# Reading a minibinder's interface with a NADAR domain-containing protein

The target is a NADAR domain-containing protein from Agaricomycetes, possibly a single domain of it.

Target sequence: MTGRPGDPVVPAPPVLTDAQRTANSGVPPQAMPVPDRGPPVKFDHTGELSGFVNHSQHRVMYKNKMYPTAMHLLEAMKFTEHPKLQERIRKCTDVGDMYPLSASFQDHVRPDWGQVFLRTMEDVLYIKFKQHPSLRTLLLRTGLADIVYADANDAYWGHGPSGDGANELGKALIRVRDRLRAEGER

The binder has 64 residues and starts as: DEAAEFQRLVDKLFKLEEDESVETLQGYLDMIEAMHEKATDPDIREMLATFIEQFRETLAEMAQ

Modelled complex:
């Protein structure tokens, strides 16, 4: 669990294939060319796109409170009925100290966390990318490409050891990219 | 030099308590607005704009 955003027991959502997406649009498959998305953009905690990971050193301001990383805010969102626990999490500047602290509060995790977790992560990432223009520029430069978290050890958040992982972090970033574009970010 | 000023602000904001007074929050808002007017780094400017928006909202709610 340490180092992964909100790693409670959460069922993986179904992954839509390209054919399923085309059928859902009402356009028959193979009747029209599919736009070229180009090669996937892969990222991990190193390199130019290291800011895409939840624990990157990009501060997030939320409700007048400074969170050291997006991961701090996401962990704090487990405890919305316990503001004192949220404050203890926020004040843990090192994520290595934060994860054991958060785990010690397990009995106080909001009961609907499994249901709201993916949406909450998307909202937290949206806040992060809104507040960091250089990072937002990098995200928007991914164009229409799929975004893939290249983590061989994580088949839920990343592409996993076989490359077929659920890639939930990459999918969340694609949704954040779409939201920013819908708001006029280019 | 701009980055150092911003870091000092961030350190102060990180230490803010939940129940700060209107006077304290207004003082921070004034300082943040002054920094925003002079800032040139786009990341710093965006963070300062975010701080301004959130402090204004909180102060407006406290005035009800």
């Amino acid at each position: 669990m340490t180092g992964r955003p909100g790693d409670p027991v959460v069922p993986a959502p179904p992954v839509l294939t390209d054919a399923q997406r085309t059928a859902n649009s009402g356009v028959p498959p193979q009747a029209m060319p599919v736009p070229d998305r180009g090669p996937p953009v892969k990222f991990d905690h190193t390199g130019e796109l290291s800011g895409f990971v939840n624990h990157s050193q990009h501060r997030v301001m939320y409700k007048n409170k400074m969170y050291p990383t997006a991961m701090h805010l996401l962990e704090a969102m487990k405890f919305t009925e316990h503001p004192k626990l949220q404050e203890r999490i926020r004040k843990c500047t090192d994520v290595g100290d934060m994860y054991p602290l958060s785990a010690s509060f397990q009995d106080h995790v909001r009961p609907d966390w499994g249901q709201v977790f993916l949406r909450t992560m998307e909202d937290v990432l949206y806040i992060k990318f809104k507040q960091h223009p250089s990072l937002r520029t990098l995200l928007l430069r991914t164009g229409l490409a799929d975004i893939v978290y290249a983590d061989a050890n994580d088949a839920y958040w990343g592409h996993g050891p076989s490359g077929d992982g659920a890639n939930e972090l990459g999918k969340a970033l694609i949704r954040v990219r779409d939201r920013l574009r819908a708001e006029g970010e280019r | 030099d701009e980055a150092a000023e911003f870091q000092r602000l961030v350190d102060k904001l990180f230490k803010l308590e939940e129940d700060e007074s209107v006077e304290t929050l207004q003082g921070y808002l004034d300082m943040i607005e002054a920094m925003h007017e002079k800032a040139t780094d786009p990341d710093i400017r965006e963070m300062l704009a975010t701080f301004i928006e959130q402090f204004r909202e909180t102060l407006a709610e406290m005035a009800q």

The target's site includes a stretch of loop and strand from R59 to P68, a charged helical patch around R90 and K91, and the segment from K130 to R136. All structures and outcomes here are computed, and none has been tested experimentally. Each mutant is made from the template, meaning the best binder so far.

## P to A at position 42, M to R at position 47

In the binder's third helix, P42 grazes target P133, while M47 rests against target R59 and Q131. Are these replacements predicted to be favourable or unfavourable for binding?

Neither; they look neutral, and the template stays. A42 has no steady contact, and R47 lies against target P133. Binder D11 gains a salt bridge to target R59, while binder V10 loses target M66, so gains and losses may cancel.

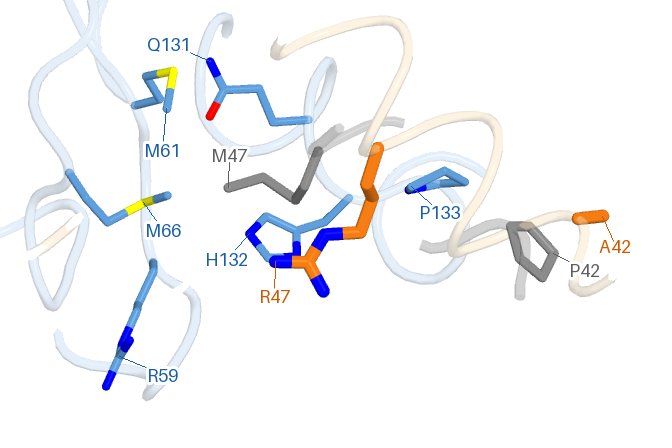
M to R at position 47 and P to A at position 42 near target R59, Q131 and P133, with old side chains gray, new ones orange and target residues blue. Dashes in these pictures mark polar contacts in a single prediction; the text follows the consensus of the predictions, so the two can differ.

## T to F at position 50, T to Q at position 58

Also in the third helix, T50 touches target M61 and Q131, and T58 hydrogen-bonds to target N64. Should this mutant be expected to gain binding?

No, it is predicted to lose binding and is dropped. It has no reliable placement on the target. The phenylalanine may crowd the interface, but either replacement could be responsible.

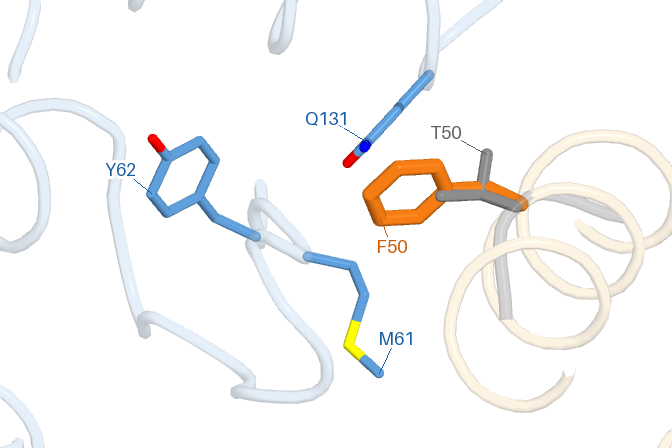
T to F at position 50, overlaid on the template's pose, with target M61, Y62 and Q131.

## D to Q at position 43

Early in the third helix, D43 touches target P133 and hydrogen-bonds to target S134. With glutamine here, is the prediction a gain, a loss or no real change in binding?

No real change, so D43 stays. Q43 keeps the P133 contact without the hydrogen bonds, and binder E46 leaves target P133. Those bonds therefore seem to contribute little.

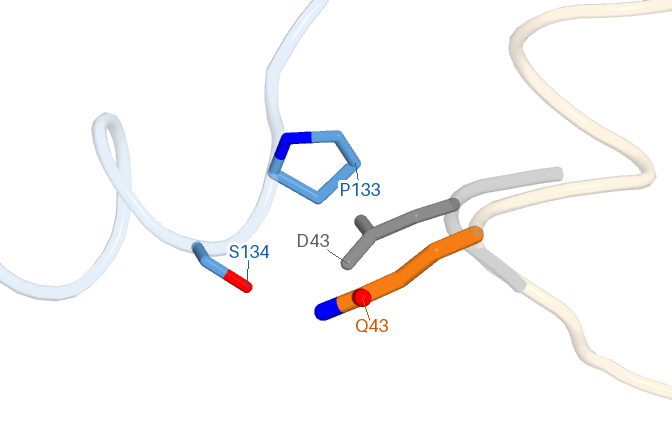
D to Q at position 43, with the template overlaid on the new pose, beside target P133 and S134.

## Q to L at position 54

Q54, in the third helix, hydrogen-bonds to the target backbone at M61, K63 and N64 and touches target M61 and Y62. Is leucine predicted to be favourable or unfavourable?

Unfavourable, and the template stands. No dependable bound arrangement emerges. Leucine's side chain cannot form hydrogen bonds, so it probably removes a polar anchor.

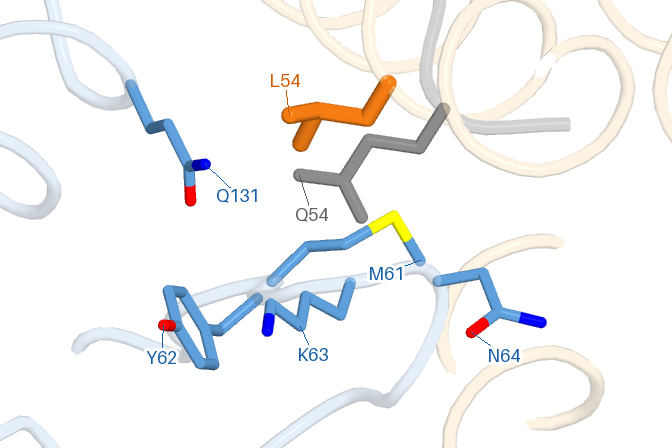
Q to L at position 54, with target M61 through N64.

## F to Y at position 51

F51, in the third helix, lies against target M61 and M66. Should tyrosine be considered a predicted gain in binding?

Yes, and this mutant becomes the template. Y51 keeps both methionines, whose flexible, sulfur-containing side chains suit aromatic rings. Binder D11 gains a salt bridge to target R59 and binder M47 reaches target P133, while binder V10 loses target M66. The hydroxyl has no evident partner, so the benefit may come from a subtle resettling.

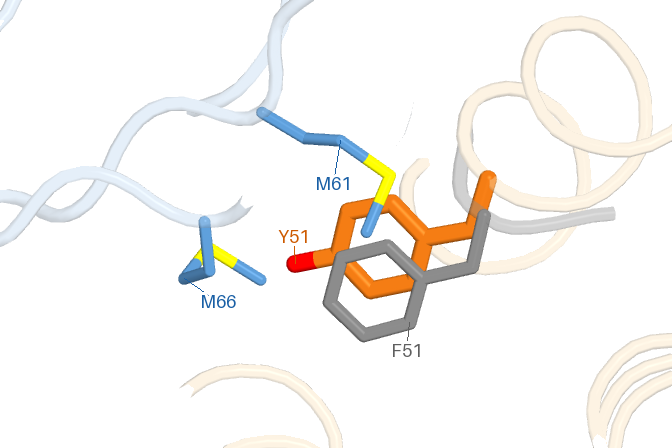
F to Y at position 51, with target M61 and M66.

## Q to N at position 54

Binder Q54 bonds to the target backbone at M61, K63 and N64. Say we shorten it to asparagine: gain, loss or no real change in modelled binding?

Gain, and N54 joins the template. It still touches target M61 and bonds to the K63 and N64 backbone, giving up the M61 bond and the Y62 contact. The shorter amide may fit with less strain, though the contacts alone do not explain the improvement.

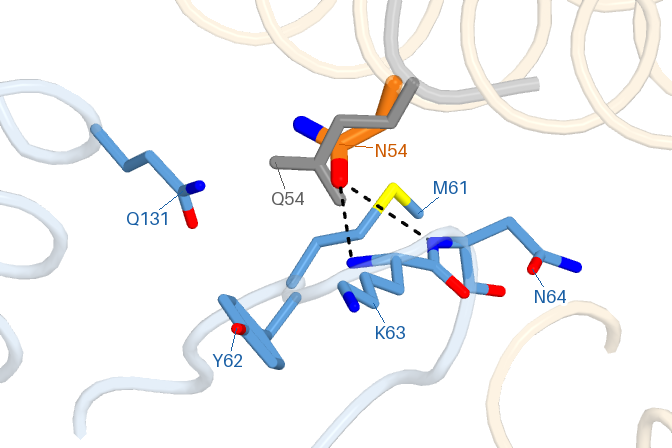
Q to N at position 54, with target M61 through N64.

## L to F at position 13

L13, in the first helix, also meets target M61 and M66. Is phenylalanine expected to help or hurt binding?

It hurts in the prediction, so L13 stays. F13 touches the same methionines, but binder F14 trades target K91 and T93 for Y67. The larger ring may displace its neighbour.

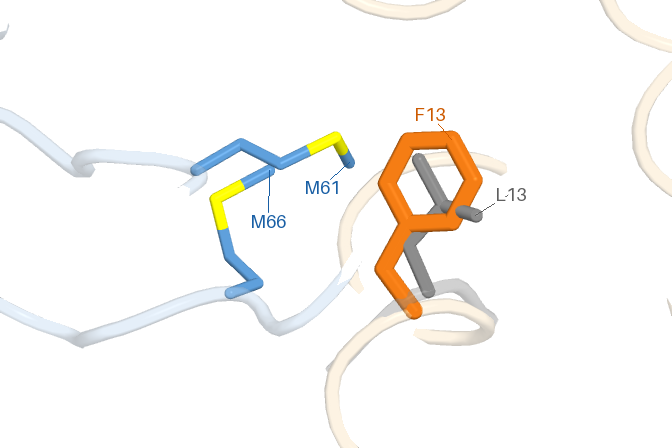
L to F at position 13, with target M61 and M66.

## F to I at position 14, N to T at position 54

F14, in the first helix, touches target M66, P68, K91 and T93, and its backbone bonds to target R90. Binder N54 bonds to the target's K63 and N64 backbone. Should this pair count as a predicted gain?

No, computed binding falls sharply, and the mutant is discarded. It finds no convincing pose. Both new side chains branch close to the backbone, which helices tend to disfavour, but their effects cannot be separated.

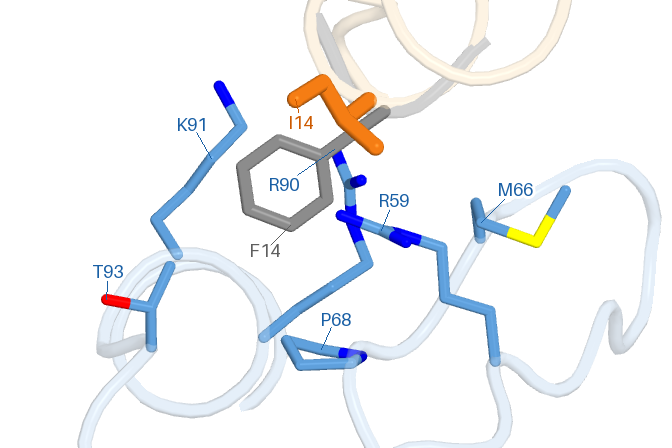
F to I at position 14, overlaid on the template's pose, with target M66, P68, R90 and K91.

## E to D at position 46

E46, in the third helix, touches target P133 and forms a salt bridge with target R136. With aspartate, do we expect gain, loss or no real change?

No real change is predicted, and E46 stays. D46 keeps both interactions, while binder E18 picks up target P83. Either length of acid apparently serves.

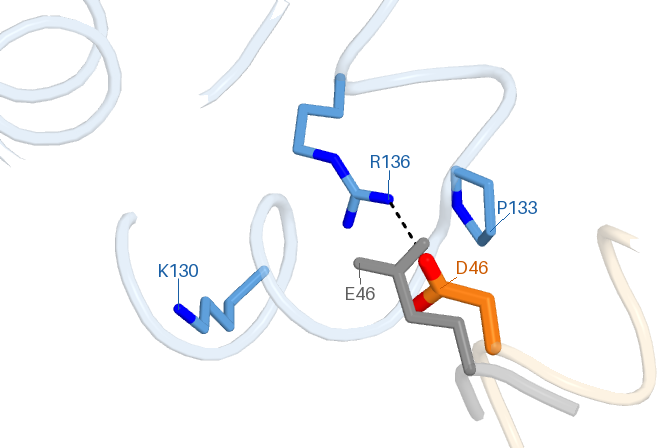
E to D at position 46, with target K130, P133 and R136.

## E to W at position 18, N to E at position 54

Binder loop residue E18 pairs with target K65 and lies against the like-charged target E87. Binder N54 holds the target's K63 and N64 backbone. Are these replacements predicted to be favourable or unfavourable?

Strongly unfavourable, and neither is kept. The binder adopts a different pose, with W18 grazing target R136 and E54 bonding to target S134. Disrupting either polar attachment might cause the move.

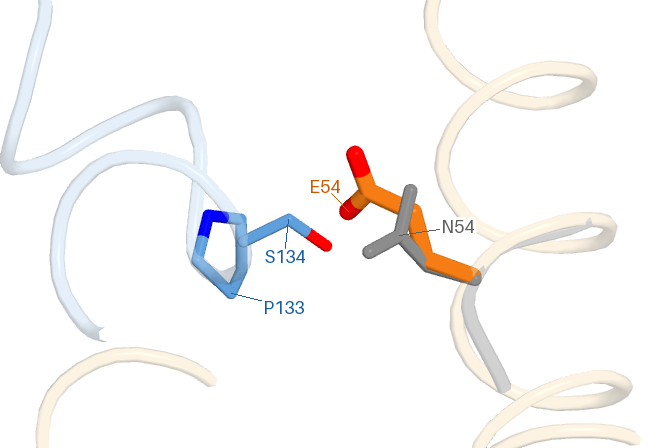
N to E at position 54, with the template overlaid on the new pose, beside target P133 and S134.

## L to S at position 16, N to F at position 54

Binder loop residue L16 bonds through its backbone to target R90, while binder N54 meets target M61, K63 and N64. Should this mutant be expected to gain binding?

No, it shows a large predicted loss and is set aside. Its placement is uncertain. A bulky ring in place of the amide is a plausible cause, echoing leucine at 54, though the serine's share is unknown.

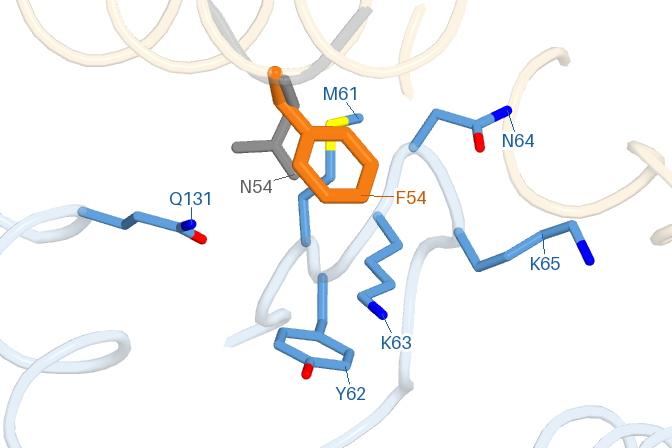
N to F at position 54, overlaid on the template's pose, with target M61 through K65.

## D to N at position 43, Y to T at position 51

Binder D43 contacts target P133 and S134, and binder Y51 covers target M61 and M66. Say we replace both: gain, loss or no real change in computed binding?

A large loss, with no trustworthy pose, so the template stands. Since position 43 tolerates glutamine, removal of the ring at 51 is the likelier cause.

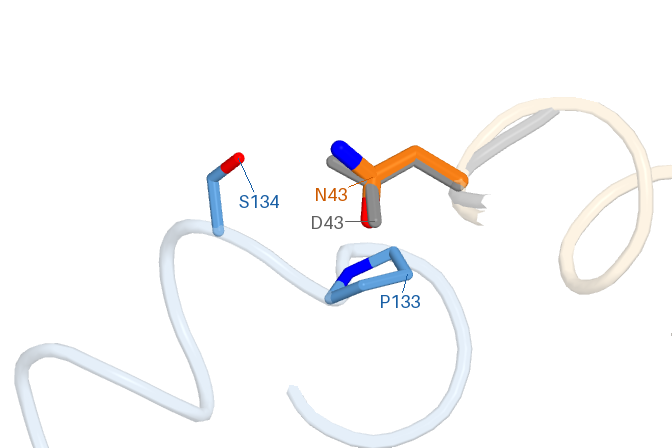
D to N at position 43, overlaid on the template's pose, with target P133 and S134.

## V to K at position 10, N to M at position 54

V10, in the first helix, leans on target R59, and binder N54 bonds to the target's K63 and N64 backbone. Is the pair predicted to be favourable or unfavourable?

Unfavourable, and it is dropped. K10 touches target R59 and M66 and bonds to R59 through its backbone. M54 keeps only target M61. Binder M47 gains target Q131, and binder D43 loses its bond to target S134. The missing amide, a positive charge beside R59, or both may be to blame.

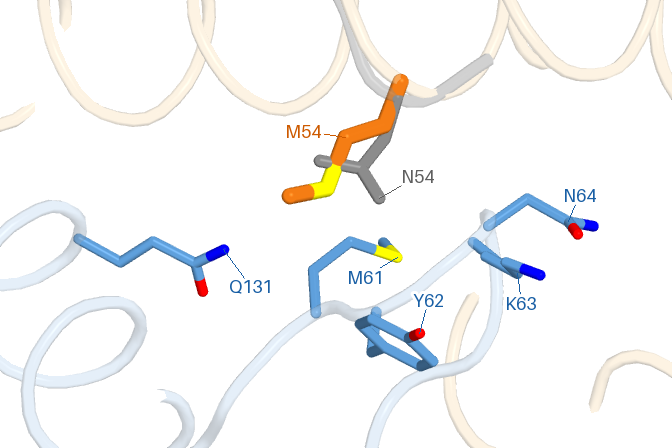
N to M at position 54, with target M61 through N64.

## V to A at position 10, F to E at position 14

Binder V10 touches target R59, while binder F14 spans target M66, P68, K91 and T93. Should this mutant be considered a predicted gain?

Yes, and both replacements enter the template. A10 still touches target R59. E14 forms a salt bridge with that arginine, keeping target M66, P68 and the backbone bond to R90. Binder D43 and N54 lose their bonds to target S134 and N64, respectively. The new charge pair plausibly outweighs these losses, although alanine may also contribute.

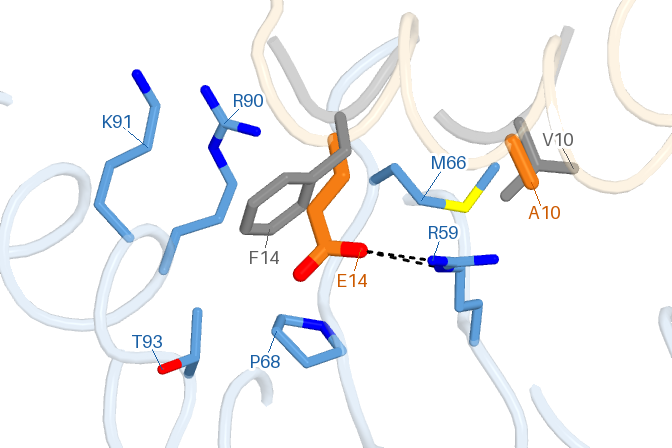
F to E at position 14 and V to A at position 10, with target R59, M66, P68 and R90.

## L to S at position 16, M to L at position 35

Binder L16 bonds through its backbone to target R90, while M35, in the second helix, has no lasting target contact. With both replaced, is the prediction gain, loss or no real change?

Gain, and this becomes the template. The S16 backbone bonds to both target R90 and K91, while L35 still has no steady contact. Serine may let the loop settle closer, but leucine could help through the binder's fold. The result also points toward F54 as the trouble in the earlier mutant containing S16.

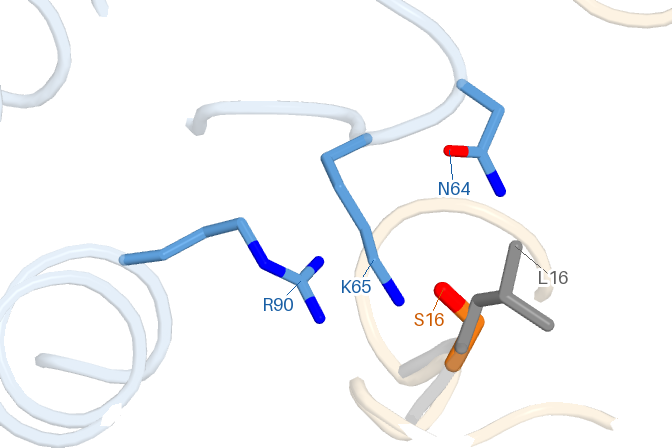
L to S at position 16, with target N64, K65 and R90.

## A to D at position 10, Y to G at position 51

Binder A10 touches target R59, and binder Y51 rests on target M61 and M66. Are these replacements expected to be favourable or unfavourable?

Strongly unfavourable in the prediction, so neither is kept. D10 adds a salt bridge to target R59, but G51 scarcely reaches target M61. Binder Q7 loses its bond to R59, and third-helix contacts rearrange, including loss of the salt bridge from binder E46 to target R136. Glycine removes the ring and tends to destabilise helices, probably outweighing any benefit from aspartate.

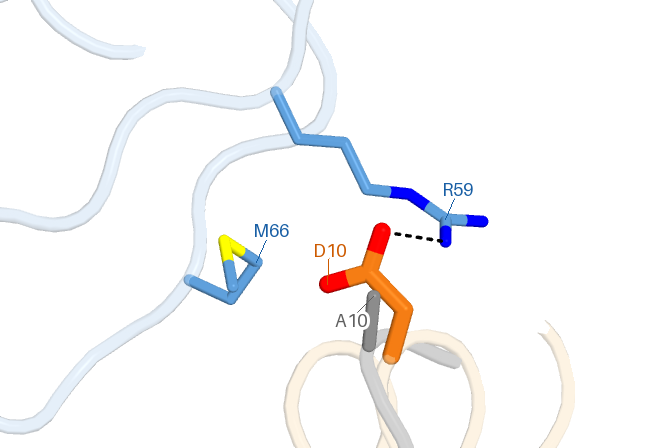
A to D at position 10, with target R59 and M66.

## The resulting design

The best design is predicted to bind far better than the start, with a confidently modelled interface. It carries V to A at position 10, F to E at 14, L to S at 16, M to L at 35, F to Y at 51 and Q to N at 54.

Final sequence: DEAAEFQRLADKLEKSEEDESVETLQGYLDMIEALHEKATDPDIREMLATYIENFRETLAEMAQ

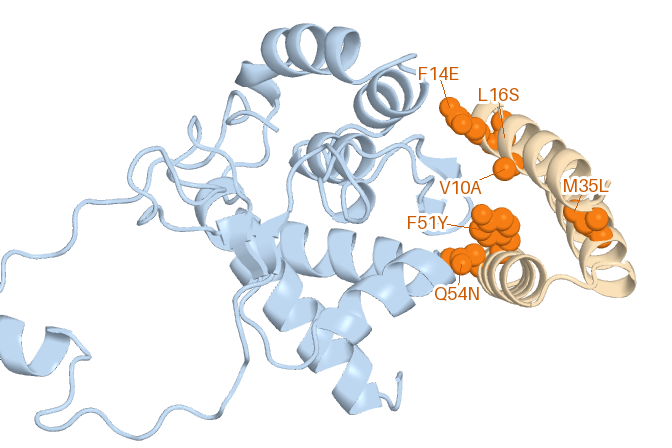
The whole final complex, with the target pale blue, the binder pale orange and side chains that differ from the start as orange spheres.

## What this target wants

The predictions favour an aromatic ring at binder position 51, preferably tyrosine, over target M61 and M66, with leucine nearby at 13. At 54 they favour a short amide, although the final model shows N54 simply nestled against target M61 and K63, so fit may matter as much as hydrogen bonding. Only the gains at 51 and 54 are isolated by single replacements.

Around target R59, the favoured design places acids at 11 and 14 and a small residue at 10. Its loop, with serine at 16, offers backbone bonds to target R90 and K91. Binder positions 42, 43, 46 and 47, near target P133, appear more forgiving.

The predictions argue against enlarging 13 to phenylalanine or putting leucine at 54. Less directly, paired replacements warn against other non-amide residues at 54, removing the ring at 51, adding bulk at 50 and 58, and placing a positive charge beside target R59.